# Side-chain variants of a minibinder against LSm5

A loop tyrosine, flanked by two valines, marked one edge of the site examined on the target, the U6 snRNA-associated Sm-like protein LSm5 from rosids. The binder was a helical minibinder of 93 residues. All structures and effects on binding described here were computed, and none was measured.

Target sequence: MANNPSQLLPSELIDRCIGSKIWVIMKGDKELVGTLRGFDVYVNMVLEDVTEYEITSEGRRITKLDQILLNGNNIAILVPGGSPESE

Starting binder sequence: LAPLGIAPEDEGHAKRIARISADLERSIDRAGPSGTLAEYEALRRQAEASWREIVDLLEAMPNITENQAISLVLKLLVNYGKIRQMLDYLRSQ

In the starting model, the binder met the target mainly through helix 3, with further contacts from Trp51 in helix 2 and Pro3 in a loop. Each step mutated the binder and was compared with the parent sequence, meaning the best design up to that point.

## Leu74Phe

Leu74Phe, in helix 3, was expected to strengthen the complex greatly. Leucine had rested against target Ile75 and Leu78; phenylalanine kept both and also reached Ile14, Val43 and Met45. The larger ring probably filled this hydrophobic hollow more completely. The gain came even though binder Val78 lost target Val43 and binder Lys75 drew near the like charge of target Lys27. The mutation was carried forward.

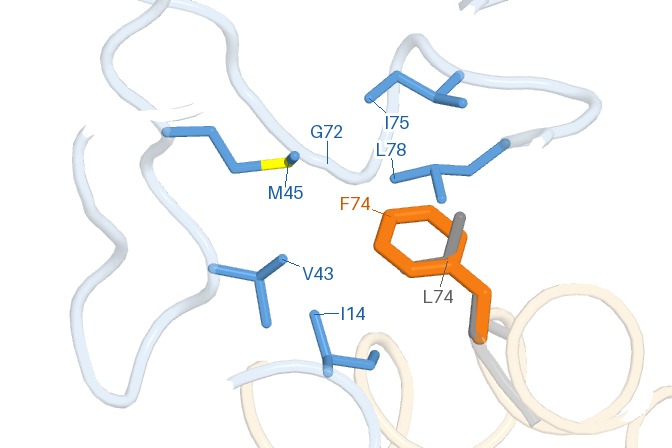
Leu74Phe, with the old side chain in gray, the new in orange, and target Ile14, Val43, Met45, Gly72, Ile75 and Leu78 in blue. The close-ups each come from a single predicted structure, whose polar contacts are dashed; only those that persist from model to model count as bonds in the text.

## Ile70Asn

For Ile70Asn, the predicted verdict on binding was strongly unfavorable. The isoleucine, one helical turn from Phe74, had nestled among target Leu13, Ile14, Cys17 and Pro80. The variant could not be placed reliably on the target, so its contacts were unknown, but a polar amide was probably a poor match for this nonpolar patch.

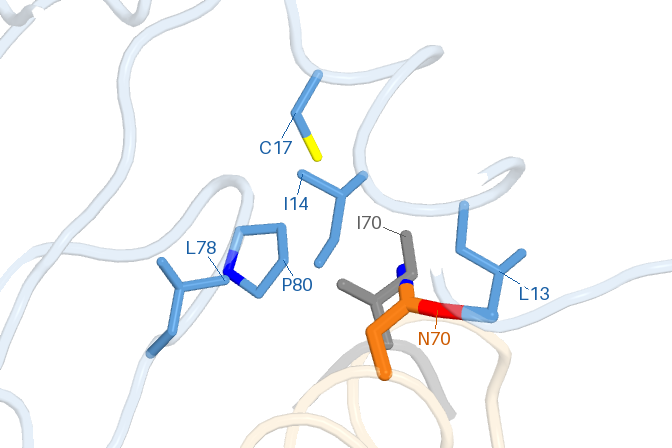
Ile70Asn beside target Leu13, Ile14, Cys17, Leu78 and Pro80.

## Leu4Thr/Asp88Trp

Leu4Thr/Asp88Trp was predicted to impair binding severely. Binder Leu4, in a loop, had only grazed target Ile77 and Val79, while Asp88 in helix 3 had formed a hydrogen bond to target Tyr42. The variant gave no dependable bound arrangement. Loss of that bond was a plausible cause, although the two mutations were not separated.

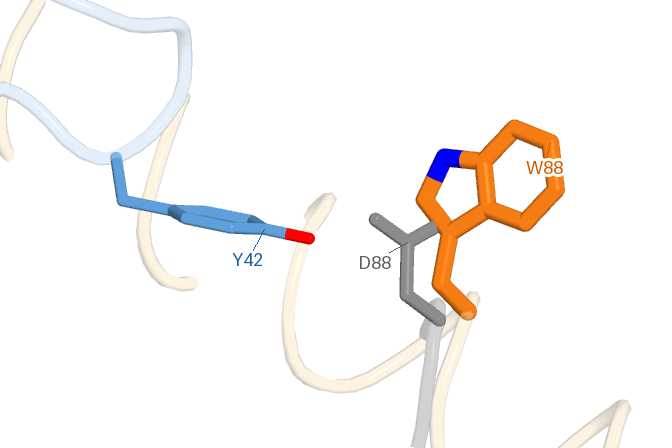
Asp88Trp near target Tyr42, with the variant laid onto the pose of the parent sequence.

## Phe74Ile

After Phe74Ile, the binder showed a large loss in predicted affinity. Isoleucine still met target Ile14 and Leu78 but no longer reached Val43, Met45 or Ile75, and contacts gained by binder Glu66 and Val78 did not compensate. With both leucine and isoleucine inferior to phenylalanine, the hollow appeared to need size and reach as well as hydrophobicity. Phe74 was retained.

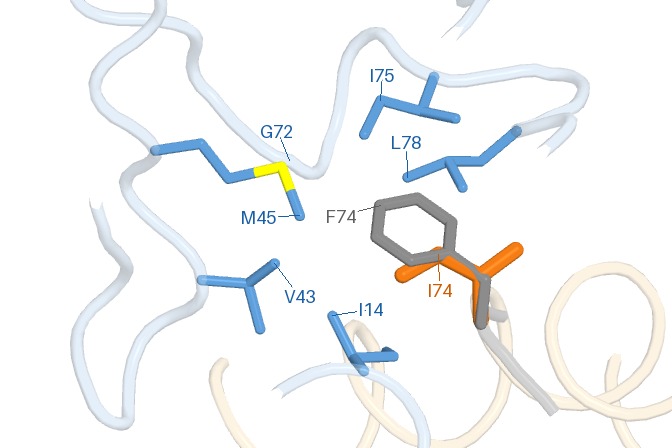
Phe74Ile among target Ile14, Val43, Met45, Gly72, Ile75 and Leu78.

## Trp51Leu

With Trp51Leu in helix 2, the complex was modelled as less stable. Tryptophan had covered target Leu8, Leu9 and Pro10 and hydrogen-bonded to the Leu8 backbone. Leucine, which is smaller and has no side-chain donor, kept only Pro10. These losses apparently outweighed gains elsewhere, including a salt bridge from binder Glu25 to target Lys27.

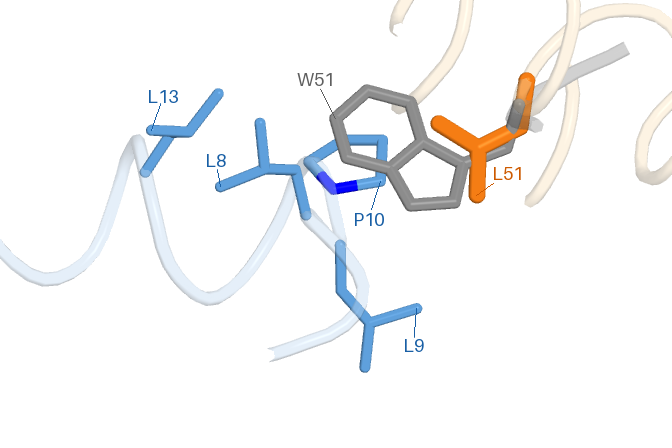
Trp51Leu against target Leu8, Leu9, Pro10 and Leu13.

## Lys82Gly

Lys82Gly, within helix 3, was computed to disfavor binding. Lysine had made only glancing contact with target Asn73, and glycine made no lasting contact at all. So small a difference hardly explained the result; the flexibility of glycine may have destabilized the main binding helix.

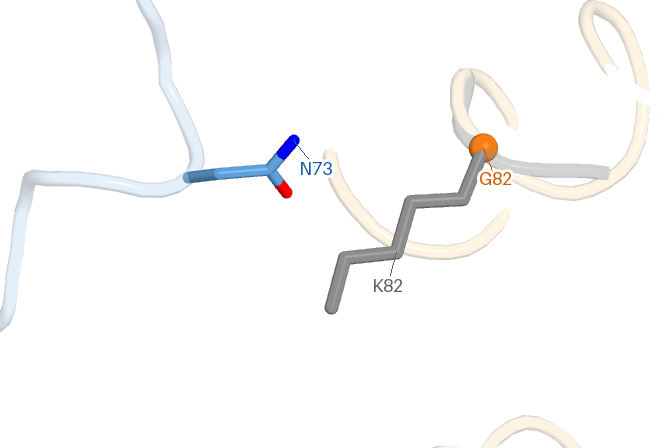
Lys82Gly near target Asn73.

## Glu66Asp

Glu66Asp was expected to leave the complex essentially unchanged. Both acids formed a salt bridge from helix 3 to target Arg16, suggesting that this pairing tolerated a side chain shorter by one carbon. The parent sequence kept Glu66.

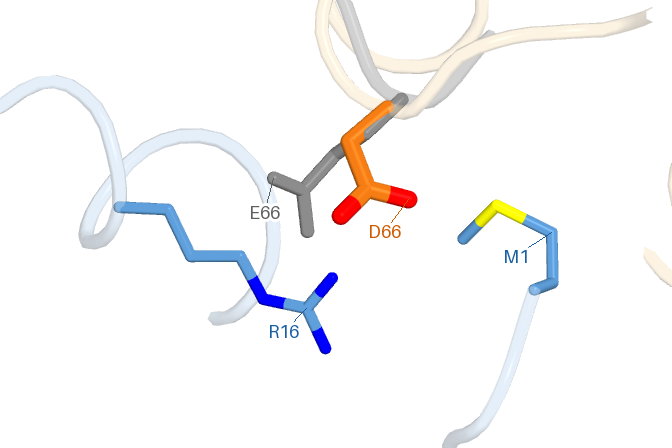
Glu66Asp with target Met1 and Arg16.

## Asn67Asp

For Asn67Asp, the predicted verdict was neutral. Aspartate, similar in shape to asparagine, lay against target Pro80 as before. Several contacts appeared elsewhere, among them the salt bridge between binder Glu25 and target Lys27, but they brought no clear benefit and the mutation was not adopted.

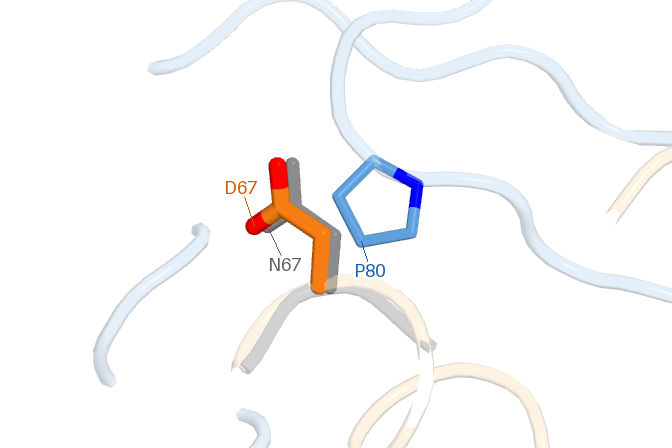
Asn67Asp beside target Pro80.

## Arg84Trp

Arg84Trp was predicted to impair binding. Arginine had extended from helix 3 along target Val41 and Tyr42, whereas tryptophan only brushed Tyr42. Binder Pro3 also lost target Ile25. A long, flexible side chain seemed to follow this target loop better than a rigid ring system did.

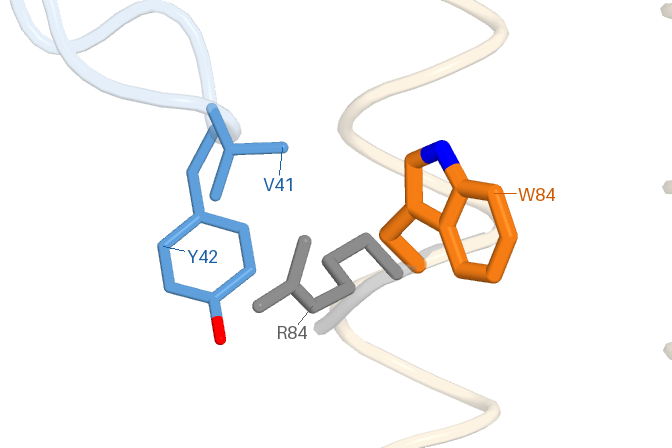
Arg84Trp beside target Val41 and Tyr42.

## Glu59Ala/Asp88Leu

After Glu59Ala/Asp88Leu, predicted affinity fell far below that of the parent sequence. Position 59, in helix 2, had no persistent target contact with either side chain. Leucine at 88 could not make the hydrogen bond to target Tyr42 and scarcely reached that residue. Both variants lacking Asp88 thus fared badly, which implicated the bond, although each carried a second mutation.

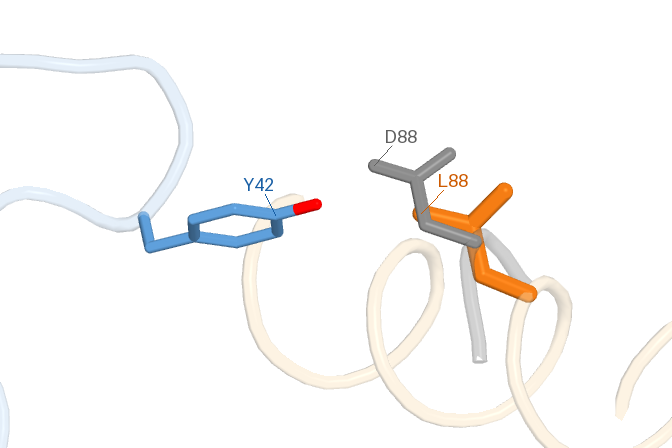
Asp88Leu near target Tyr42.

## Ser71Ala

Once the binder acquired Ser71Ala, the modelled complex was less stable. The serine hydroxyl had linked helix 3 to the backbone of target Leu78, in a strand. Alanine made only faint contact with target Leu78 and Pro80. The missing hydrogen bond was the likely cost, and new packing of binder Leu4 against target Val79 did not offset it.

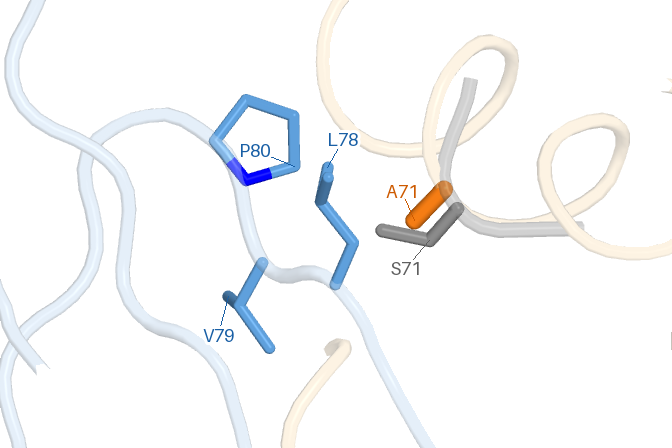
Ser71Ala alongside target Leu78, Val79 and Pro80.

## Tyr80Met/Gln85Arg

Tyr80Met/Gln85Arg, within helix 3, was computed to favor binding. Each position kept its partner, with Met80 against target Pro10 and Arg85 against target Tyr42. Nearby, binder Val78 regained target Val43, and binder Lys82 settled against target Asn73. The helix may have seated more closely, but neither mutation could be credited alone. Both entered the parent sequence.

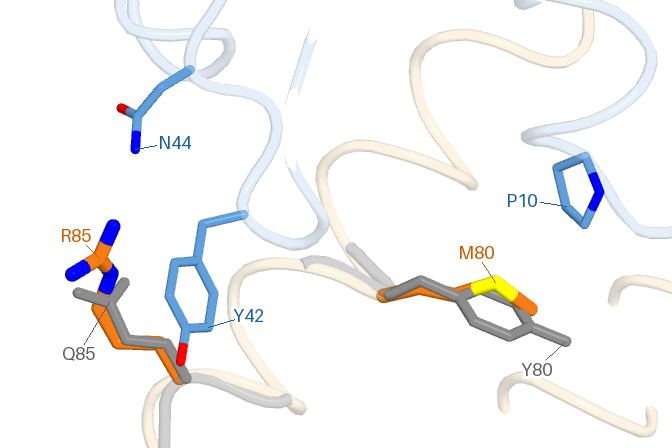
Tyr80Met/Gln85Arg with target Pro10, Tyr42 and Asn44.

## Trp51Met

Trp51Met was expected to weaken the complex. Like leucine, methionine held target Pro10 but gave up Leu8, Leu9 and the backbone hydrogen bond. Binder Leu77 also lost target Phe39 and Val43, and binder Met80 lost target Pro10. Together, the two replacements suggested that a smaller nonpolar chain could not stand in for the broad indole ring and its NH donor.

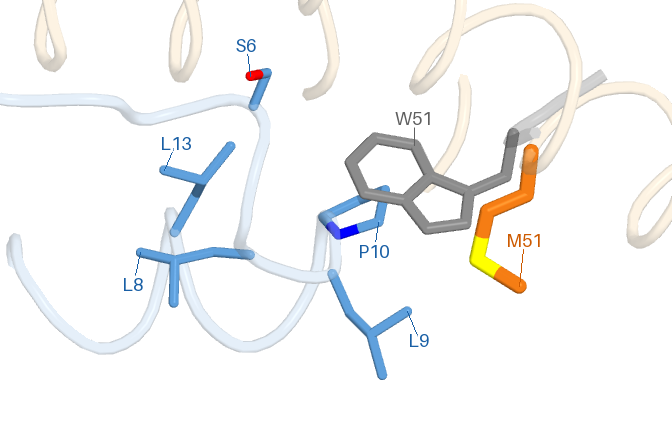
Trp51Met against target Ser6, Leu8, Leu9, Pro10 and Leu13.

## Gly81Leu

The predicted verdict on Gly81Leu was strongly unfavorable. Glycine had sat just within reach of target Val41 and Tyr42. Leucine packed against target Val41 and Val43, but binder Val73, Leu77 and Lys82 lost target Leu13, Phe39 and Asn73, respectively. Added bulk at this close approach probably wedged helix 3 away from its other partners.

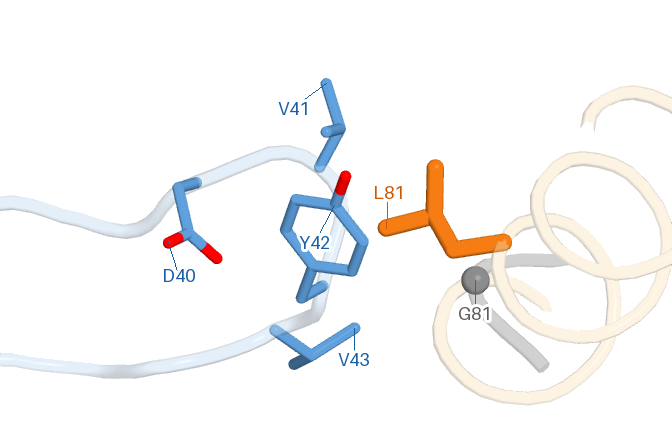
Gly81Leu facing target Asp40, Val41, Tyr42 and Val43.

## Asn67Val/Arg84Trp

Asn67Val/Arg84Trp was predicted to impair binding sharply. Valine preserved the contact with target Pro80, while tryptophan again lost target Val41 and only skimmed Tyr42. Binder Leu77 also lost target Phe39. Arg84Trp had been unfavorable alone and probably contributed, but the larger drop could not be assigned to valine, because the parent sequence had changed in between.

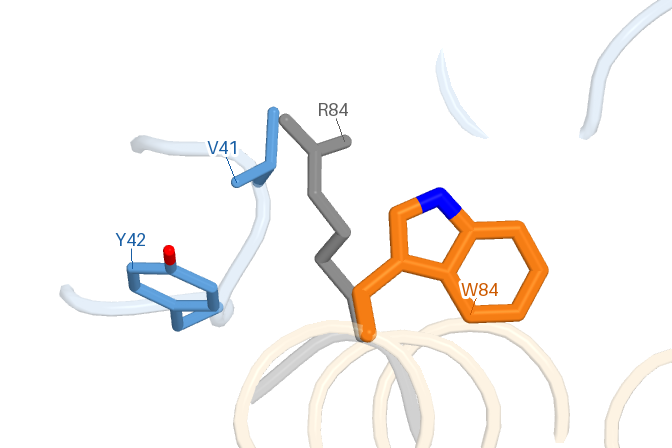
Arg84Trp with target Val41 and Tyr42.

## Val55Gln

After Val55Gln, the binder showed a gain in predicted affinity. Valine, one turn from Trp51 in helix 2, had made no consistent target contact, whereas glutamine lightly touched target Leu8. Binder Glu25 formed its salt bridge with target Lys27, and binder Val73 added target Pro10 and Ile14. The direct contact seemed too slight to explain the gain, which may have reflected a small shift in how the binder sat. The mutation was carried forward.

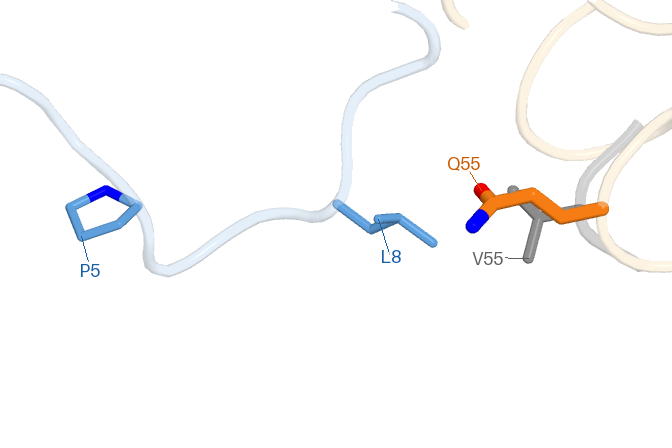
Val55Gln near target Pro5 and Leu8.

## Lys82Arg

With Lys82Arg, the complex was modelled as about as stable as before. Arginine lay against target Asn73 as lysine had, although binder Val73 lost target Ile14. Unlike glycine, both residues are long, positively charged and well suited to a helix, which may explain their equivalence. Lys82 was retained.

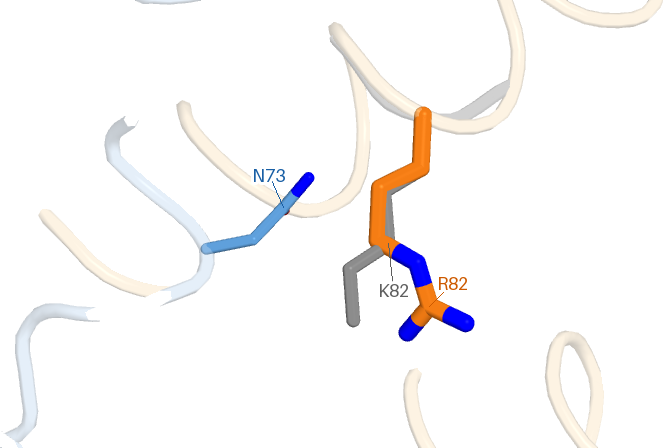
Lys82Arg beside target Asn73.

## Pro3Ile

Pro3Ile, in the binder's N-terminal loop, had a roughly neutral influence on predicted binding. Isoleucine kept target Trp23 and Ile25 but lost Ile77. This strand surface appeared to accept either nonpolar side chain, and the parent sequence kept Pro3.

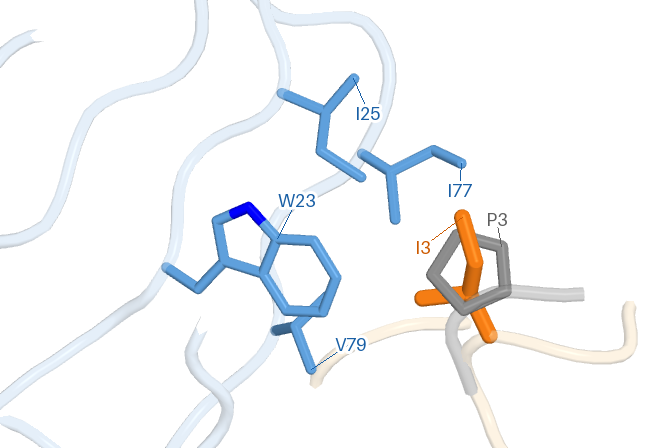
Pro3Ile against target Trp23, Ile25, Ile77 and Val79.

## Val55Gln/Leu74Phe/Tyr80Met/Gln85Arg

The best design of the series carried Val55Gln/Leu74Phe/Tyr80Met/Gln85Arg. It was predicted to bind far better than the starting sequence, and its interface was modelled with confidence.

Final binder sequence: LAPLGIAPEDEGHAKRIARISADLERSIDRAGPSGTLAEYEALRRQAEASWREIQDLLEAMPNITENQAISLVFKLLVNMGKIRRMLDYLRSQ

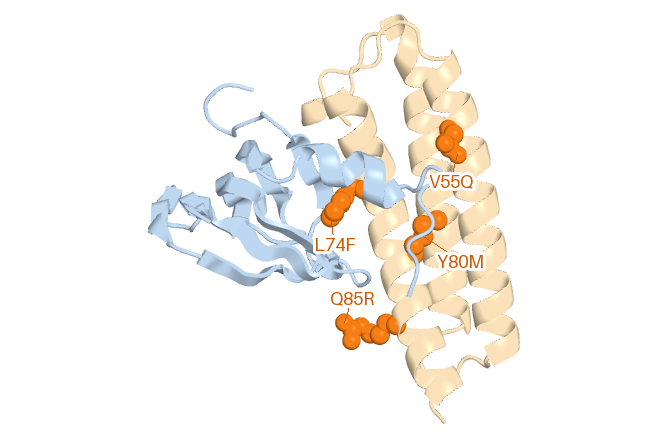
The whole final complex, with the target in pale blue, the binder in pale orange and the side chains that differ from the start as orange spheres.

## Preferences of the LSm5 site

The predictions favored a hydrophobic face on binder helix 3, centered on a phenylalanine at 74 that reached target Val43, Met45, Ile75 and Leu78, and supported by a nonpolar Ile70. Binder Val73, Leu77 and Val78 completed this face but were not varied. Around it, the favored design made hydrogen bonds from Trp51 to the target Leu8 backbone, from Ser71 to the target Leu78 backbone, and from Asp88 to target Tyr42, although the evidence for Asp88 came only from paired mutations.

Near the target's tyrosine loop, the models preferred glycine at binder position 81, arginine at 84, and lysine or arginine at 82. Met80 and Arg85 were favored as a pair, as was Gln55 on its own in helix 2. There was latitude for either acid at 66, asparagine or aspartate at 67, and proline or isoleucine at 3.

The predictions argued against a polar amide at binder position 70, smaller aliphatic side chains at 51 or 74, removal of the hydroxyl at 71, bulk at 81, glycine at 82, tryptophan at 84 and, less certainly, a hydrophobic residue at 88.